Target, T cell receptor beta variable 30 from Polypteridae: MLLLLLCVWTVIRFSGSASPKIFQNPLFIAKFPGQPVELDCALDGTSNPNLYWYRQDASGMLELLLYSVVTGSVENNGYKNFTAERPEDLKFKLKIKSLLASHTAVYYCAWSKTQ

Starting binder, an 81-residue minibinder: DLEEALEEAVKEYMKEKNKSIVSTPSGENEEEENEDFREFKEFIVKKVRKREPGVSKEEVEELIRKNLRKIILLLAKILSQ

Folding the sequences together gives this model.
Amino acid sequence: MLLLLLCVWTVIRFSGSASPKIFQNPLFIAKFPGQPVELDCALDGTSNPNLYWYRQDASGMLELLLYSVVTGSVENNGYKNFTAERPEDLKFKLKIKSLLASHTAVYYCAWSKTQ
Amino acid sequence: DLEEALEEAVKEYMKEKNKSIVSTPSGENEEEENEDFREFKEFIVKKVRKREPGVSKEEVEELIRKNLRKIILLLAKILSQ
Repeated sequence: MLLLLLCVWTVIRFSGSASPKIFQNPLFIAKFPGQPVELDCALDGTSNPNLYWYRQDASGMLELLLYSVVTGSVENNGYKNFTAERPEDLKFKLKIKSLLASHTAVYYCAWSKTQ
Repeated sequence: DLEEALEEAVKEYMKEKNKSIVSTPSGENEEEENEDFREFKEFIVKKVRKREPGVSKEEVEELIRKNLRKIILLLAKILSQ
């Protein structure tokens, strides 16, 4: 979603299907190496979801970076330069501590129901 | 054609960006989220319209919006080389 305007179609939801709307921000960031980056995700229309951050690299493969099953808890899939915060039930912020060229990718926020 | 003009403009953007990065860091515009994208769009529009003069600015911006994912993946590929 963040770097993928084409993901507008993946974010559009039917209000009657119990699928939440996902908002990612910002759409595009261009920064010099070494600078920090923050990506925001917010949901509407659900409660107590599991939340995930994925990225899609040049190969086209999706890669799980980290996830959160409850507010205040974050599981990192082994990425030392990435952290995340779940300050509220429906908000999940990804942080890149020091930007590298290899971090150029499309980042996706995703969700699933608990249970 | 128009897609080819877009791809060439993206490659030129990367070449010029690399030169700027080597020269100096620029931290003054970090808080303007849309500024990075605005500057990117302006660069691409200029280069595409030079190759395809009959295309409007609005048409190029729509093409960028529709293909943003592909553009980012192209940039990632260039940077991985």

The site lay mainly on the target's strands and adjoining loops, and two binder helices covered it at the start. From helix 3, Asp36, Phe37 and Phe40 gathered around target Phe28, with Phe37 also reaching Leu27 and Asp36 hydrogen-bonding to the backbone of Ala30. From helix 4, Leu68 met target Leu27, Ile72 met Phe28, Ala105 and Val106, and Leu73, Ala76 and Leu79 covered Gln56, Ala58, Ala101 and Thr104 between them.

All structures and binding effects described here were computed, and none was measured. Each mutant carried one edit and was compared with the working design, the best design up to that point.

## Mutant 1: S26G

With S26G, the binder's predicted hold on the target was essentially unchanged. Ser26, in a binder loop, had made no steady contact, and glycine only grazed target Leu27. Removing the side chain thus sacrificed no interaction and added very little. The starting binder remained the working design.

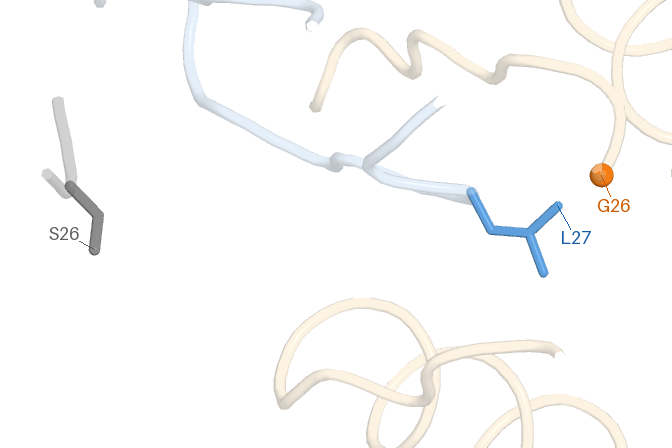
S26G near target Leu27, with the old binder laid onto the new pose; in close-ups the old side chain is gray, the new one orange and target residues blue. Here and below, any dashes link polar atoms that lie close in one sampled model; the text follows the consensus of the predictions, so the two can differ.

## Mutant 2: S23V

In the S23V variant, the modelled hold was about as strong as before. Ser23, in binder strand 1, had lacked a steady partner. Valine, a branched residue well suited to strands, lay against target Phe28 and formed backbone hydrogen bonds with Ala105 and Tyr107. The pose also shifted, bringing binder Glu28 against target Phe23. These new contacts gave no clear advantage, and the edit was not kept.

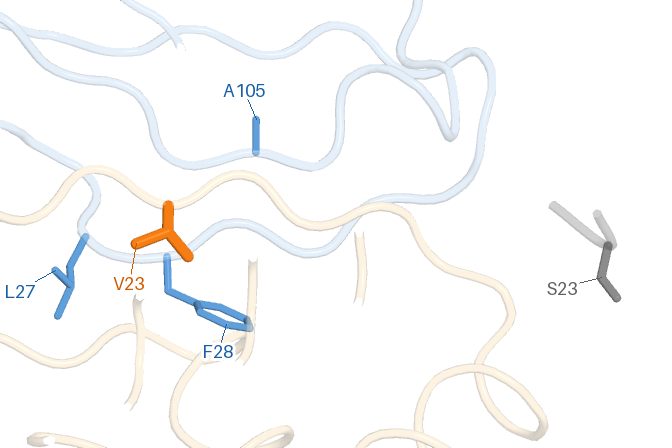
S23V with target Leu27, Phe28 and Ala105, the old binder laid onto the new pose.

## Mutant 3: I21V

Mutant I21V preserved the predicted binding. Ile21, also in strand 1, had no steady contact. The smaller valine rested on target Phe28 and Ala30, and its backbone hydrogen-bonded to Thr104 and Ala105. Again the strand met the target without a computed benefit, so the working design stayed as it was.

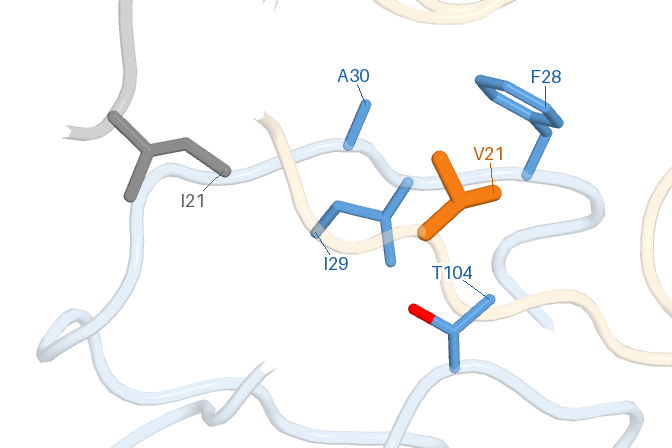
I21V with target Phe28, Ile29, Ala30 and Thr104, the old binder laid onto the new pose.

## Mutant 4: S20L

After S20L, the binder was predicted to hold the target far more tightly than the working design did. Ser20, in strand 1, had made no steady contact. Leucine settled among target Pro33, Leu99, Leu100 and Ala101, and its backbone paired with that of Lys31. Binder Pro25 also gained contact with target Val106.

The four residues around the new side chain were all nonpolar. Serine is too small and polar to cover such a patch, whereas leucine can shield it from water, which probably anchored the strand. S20L became the working design.

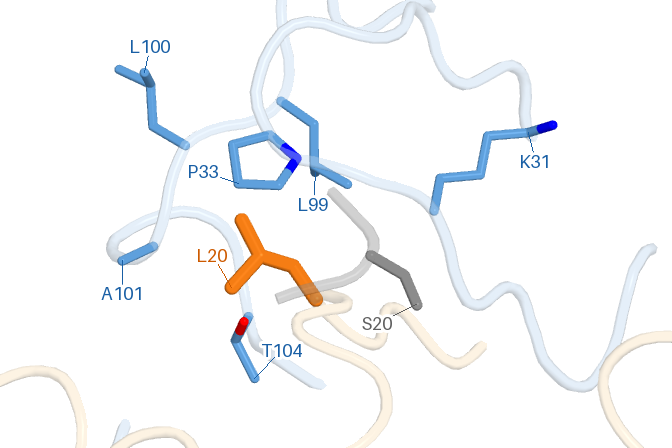
S20L with target Lys31, Pro33, Leu99, Leu100, Ala101 and Thr104, the old binder laid onto the new pose.

## Mutant 5: L20E

With L20E, the predicted hold loosened greatly. Leu20 had supplied both nonpolar packing and the backbone bond to target Lys31. The glutamate mutant could not be placed reliably on the target, so its contacts could not be read. A likely cause was the cost of stripping water from a charged group to set it among nonpolar side chains. Leu20 was retained.

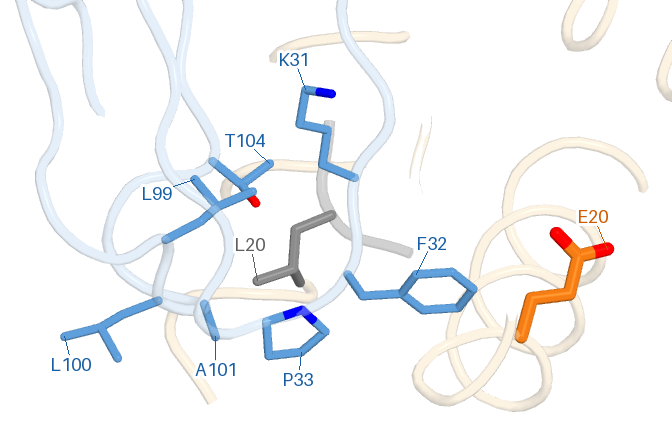
L20E with target Lys31, Phe32, Pro33, Leu99, Leu100, Ala101 and Thr104, the variant laid onto the earlier design's pose.

## Mutant 6: E28A

In the E28A variant, the computed hold was about the same. Binder Glu28, in helix 2, had touched target Lys21 and Phe23 and shared a backbone hydrogen bond with Ile22. Alanine kept all of these, suggesting that the acidic group contributed little. Nearby, binder Thr24 traded its contact with target Leu39 and its hydrogen bond to Pro26 for a hydrogen bond to Gln24 and contacts with Asn25 and Pro26. The edit was not adopted.

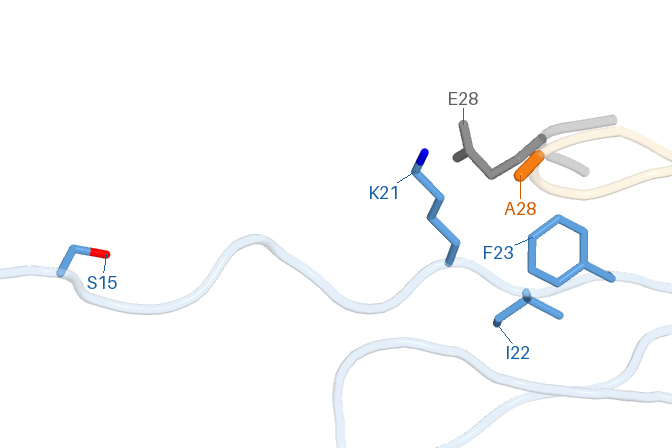
E28A with target Ser15, Lys21, Ile22 and Phe23.

## Mutant 7: F37R

Mutant F37R diminished the predicted binding. Phe37, in helix 3, had lain against both Leu27 and Phe28 of the target, while arginine reached only Phe28. Binder Leu68 also lost target Leu27 and Pro25 lost Val106, although Thr24 gained Tyr107. A charged side chain probably disturbed the nonpolar cluster where the two helices met the target. Phe37 stayed.

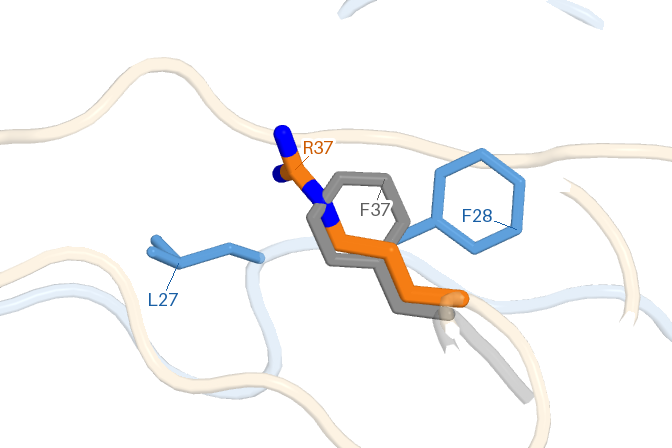
F37R with target Leu27 and Phe28.

## Mutant 8: L68F

After L68F, the binder was expected to hold on more loosely than the working design. At this helix 4 position, leucine and phenylalanine both contacted target Leu27 and Phe28. The mutant even added interactions, joining binder Ile21 to target Thr104, Val22 to Val37, and Ile72 to Phe28. The contacts did not explain the decline, though the larger, rigid ring may have fitted the space less comfortably. The edit was dropped.

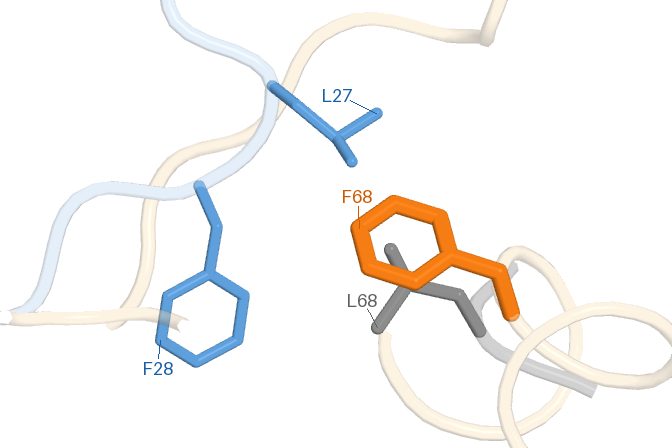
L68F with target Leu27 and Phe28.

## Mutant 9: N29Y

With N29Y, the modelled hold was much as before. Asn29, in helix 2, had rested against target Phe23, and tyrosine leaned on Leu27 instead. Binder Arg69 also gained a hydrogen bond to target Tyr108. The aromatic ring had exchanged one nonpolar neighbour for another with no evident profit, and the edit was not kept.

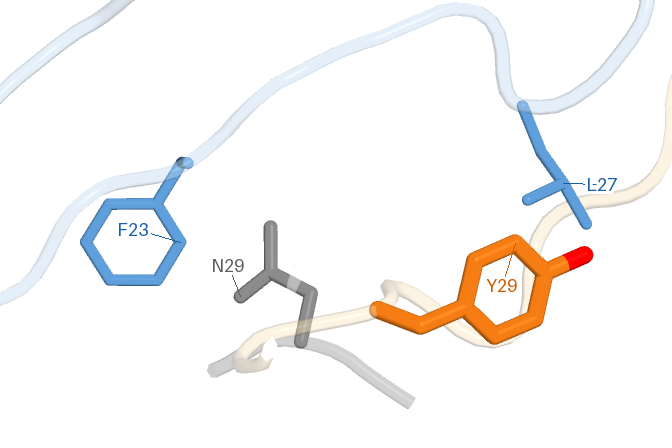
N29Y with target Phe23 and Leu27.

## Mutant 10: F37L

In the F37L variant, the predicted hold was about as strong as that of the working design. Like arginine, leucine kept contact with target Phe28 and gave up Leu27. Losing that one contact was therefore unlikely to explain the F37R result. The comparison suggested that position 37 needed nonpolar character more than an aromatic ring. The working design kept Phe37.

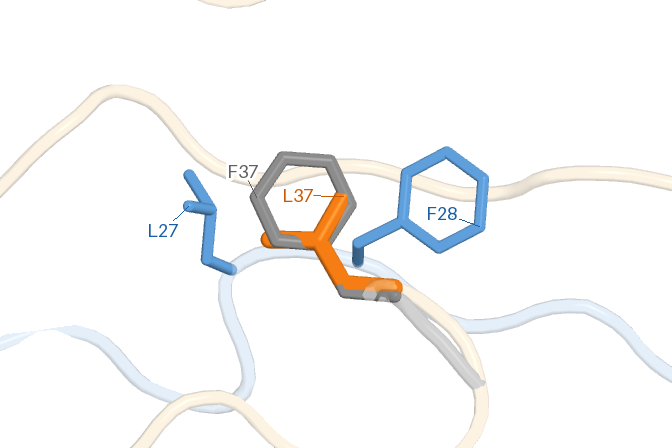
F37L with target Leu27 and Phe28.

## Mutant 11: N18I

Mutant N18I greatly diminished the computed binding. Asn18, in the loop leading into strand 1, had only brushed target Phe32 and Pro33, and isoleucine made no steady contact. So small a loss of contact did not account for the result. Asparagine adopts turn conformations that branched isoleucine tolerates poorly, so the edit may have distorted the approach to Leu20. It was discarded.

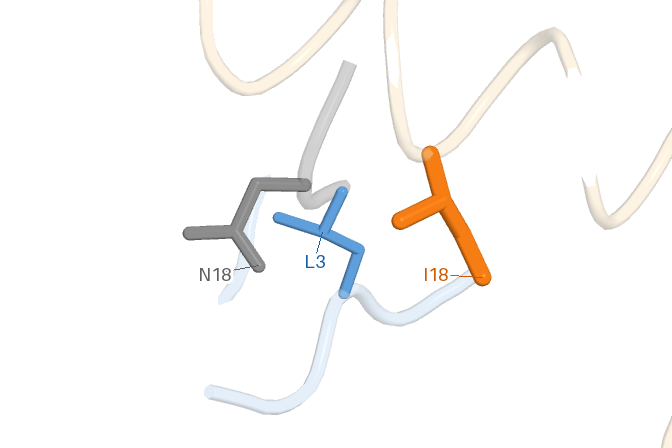
N18I with target Leu3.

## Mutant 12: S26G

After S26G, now made alongside Leu20, the binder was predicted to hold on more tightly than the working design. Ser26 had skimmed target Leu27, and glycine lightly touched both Gln24 and Leu27. Elsewhere, binder Thr24 lost contact with target Gln24, Pro25 with Val106, and Glu28 with Lys21, so the contacts offered no clear explanation.

Glycine permits backbone angles that other residues resist, and it may have eased the loop once the preceding strand was anchored. That would fit its lack of effect in the starting binder. The design carrying S20L and S26G became the working design.

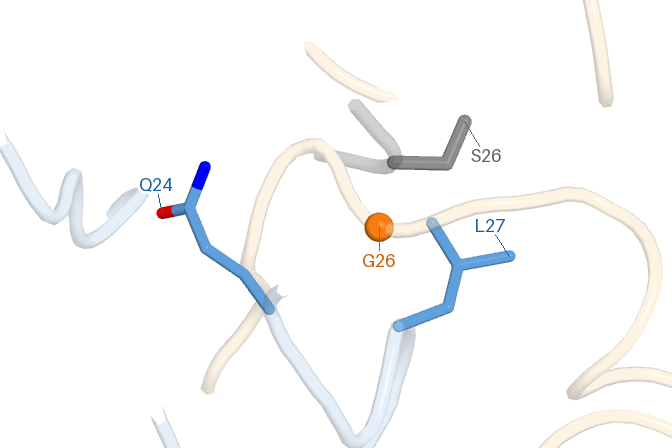
S26G with target Gln24 and Leu27.

## Mutant 13: R69K

With R69K, the expected hold was essentially unchanged. Arg69, in helix 4, had made only glancing contact with target Gln56, Val106 and Tyr108. Lysine kept the positive charge and hydrogen-bonded to Gln56 and Tyr108, while binder Glu28 regained target Lys21. Such hydrogen bonds often do little more than replace bonds to water, which may have been the case here. The edit was not carried forward.

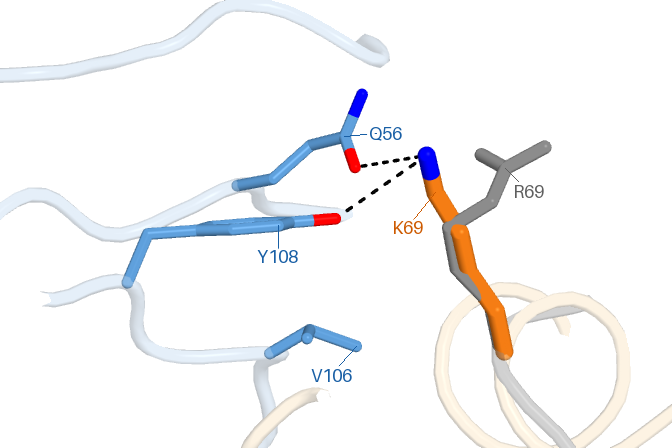
R69K with target Gln56, Val106 and Tyr108.

## Mutant 14: L73A

In the L73A variant, the modelled hold stayed about level. Leu73, in helix 4, had lain against target Gln56 and Asp57, whereas alanine touched Ala58. Binder Asp36 gained target Ile29, and Ile72 gained Thr104. Leucine's partners here were polar, so its bulk probably earned much less than it did at position 20. The working design was unchanged.

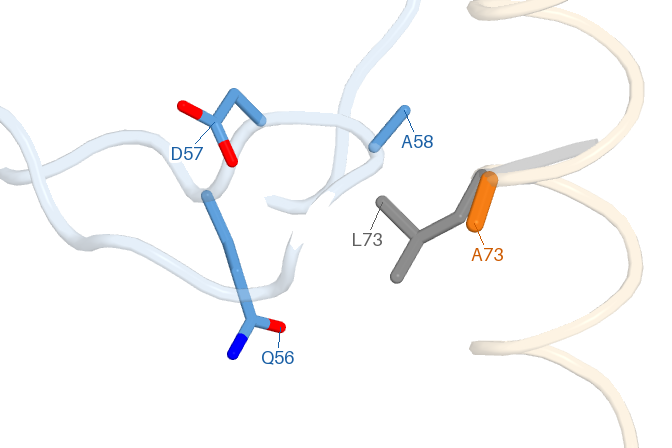
L73A with target Gln56, Asp57 and Ala58.

## Mutant 15: F37R

Mutant F37R, this time in the design with Gly26, diminished the predicted binding. Arginine again kept target Phe28 but lost Leu27, and binder Leu68 again lost Leu27 too. Binder Thr24 gained target Gln24, Trp53 and Tyr107, while Pro25 lost Gln24. The repeat supported the inference that arginine unsettled the cluster around target Leu27, and Phe37 was retained.

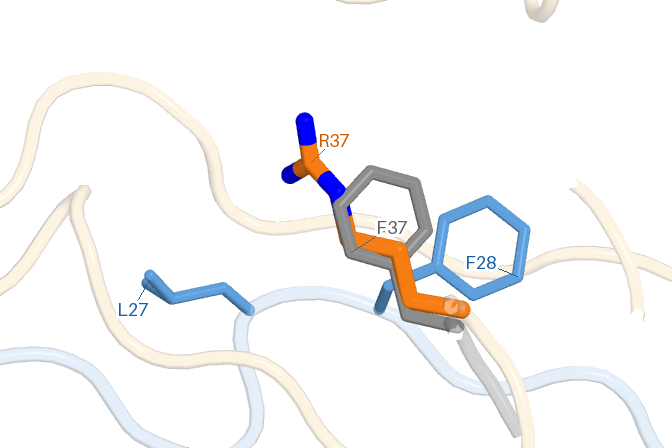
F37R with target Leu27 and Phe28.

## Mutant 16: I21V

After I21V, the binder was computed to hold on about as tightly as the working design. Ile21 by now rested on target Phe28 and Ala30, and valine did the same, so the extra carbon of isoleucine appeared dispensable. Binder Val22 exchanged target Leu39 for Ile29, Thr24 gained Gln24, and Asp36 gained Ile29. The edit was not kept.

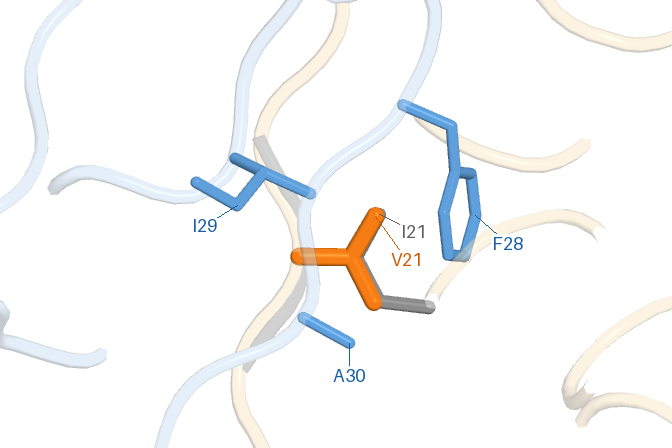
I21V with target Phe28, Ile29 and Ala30.

## Mutant 17: L20E

With L20E in the design carrying Gly26, the predicted hold loosened sharply. This time the contacts could be read. Glutamate kept the backbone bond to target Lys31 and the contacts with Leu99, Leu100 and Ala101, lost Pro33, and added a hydrogen bond to Thr104. Binder Leu73 gained target Val106, and Pro25 lost Gln24.

Most of leucine's neighbours were still there, which pointed to the side chain's chemistry as the problem. One hydrogen bond probably could not repay the cost of placing a charge on this nonpolar patch. Leu20 stayed.

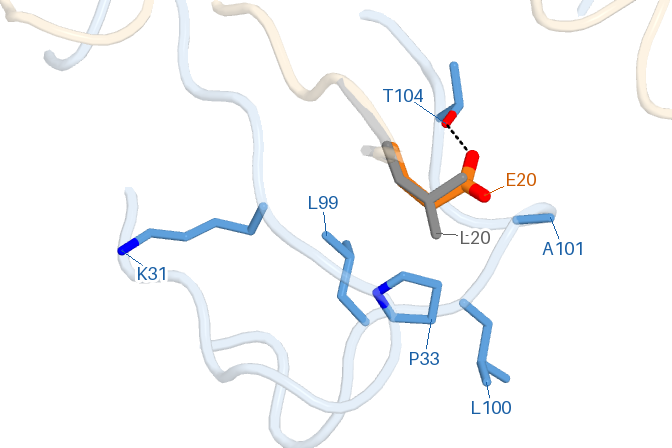
L20E with target Lys31, Pro33, Leu99, Leu100, Ala101 and Thr104.

## The final design

The best design overall carried S20L and S26G. It had a confidently modelled interface and was predicted to bind far better than the starting binder.

Final sequence: DLEEALEEAVKEYMKEKNKLIVSTPGGENEEEENEDFREFKEFIVKKVRKREPGVSKEEVEELIRKNLRKIILLLAKILSQ

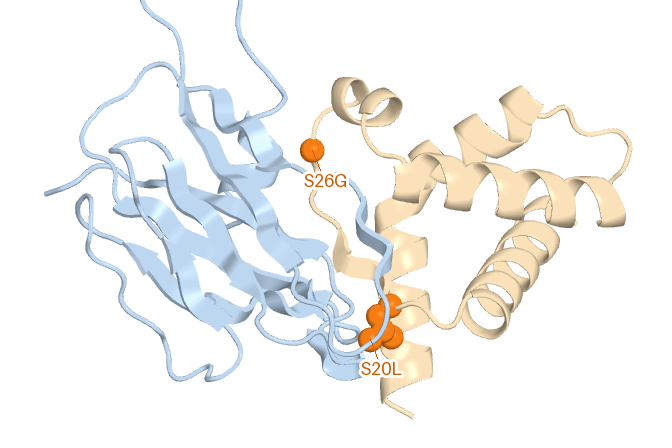
The whole final complex, with the target pale blue, the binder pale orange and the side chains that differ from the start as orange spheres.

## What this target wanted

Above all, the predictions favored a nonpolar side chain at binder position 20, where leucine covered target Pro33, Leu99, Leu100 and Ala101 and far outperformed serine and glutamate. From there, binder residues 20 to 24 ran along the target, making backbone hydrogen bonds with Lys31, Ile29, Leu27, Ala105 and Tyr107. Isoleucine or valine served at position 21. The flanking loops favored asparagine over isoleucine at 18 and, with Leu20 present, glycine over serine at 26.

The other centre of the interface was target Leu27 and Phe28, covered by binder Phe37, Phe40 and Leu68. The predictions favored phenylalanine or leucine at 37, and leucine over phenylalanine at 68. Binder Asp36, Phe40, Ile72, Ala76 and Leu79 made contacts but were never edited, so their preferences remained unknown. Positions 28, 29, 69 and 73 each tolerated the one change tried.

The choices the predictions argued against were glutamate at 20, arginine at 37, phenylalanine at 68 and isoleucine at 18. Extra contacts alone did not ensure tighter predicted binding, and the largest gain came from matching a nonpolar side chain to an uncovered nonpolar patch.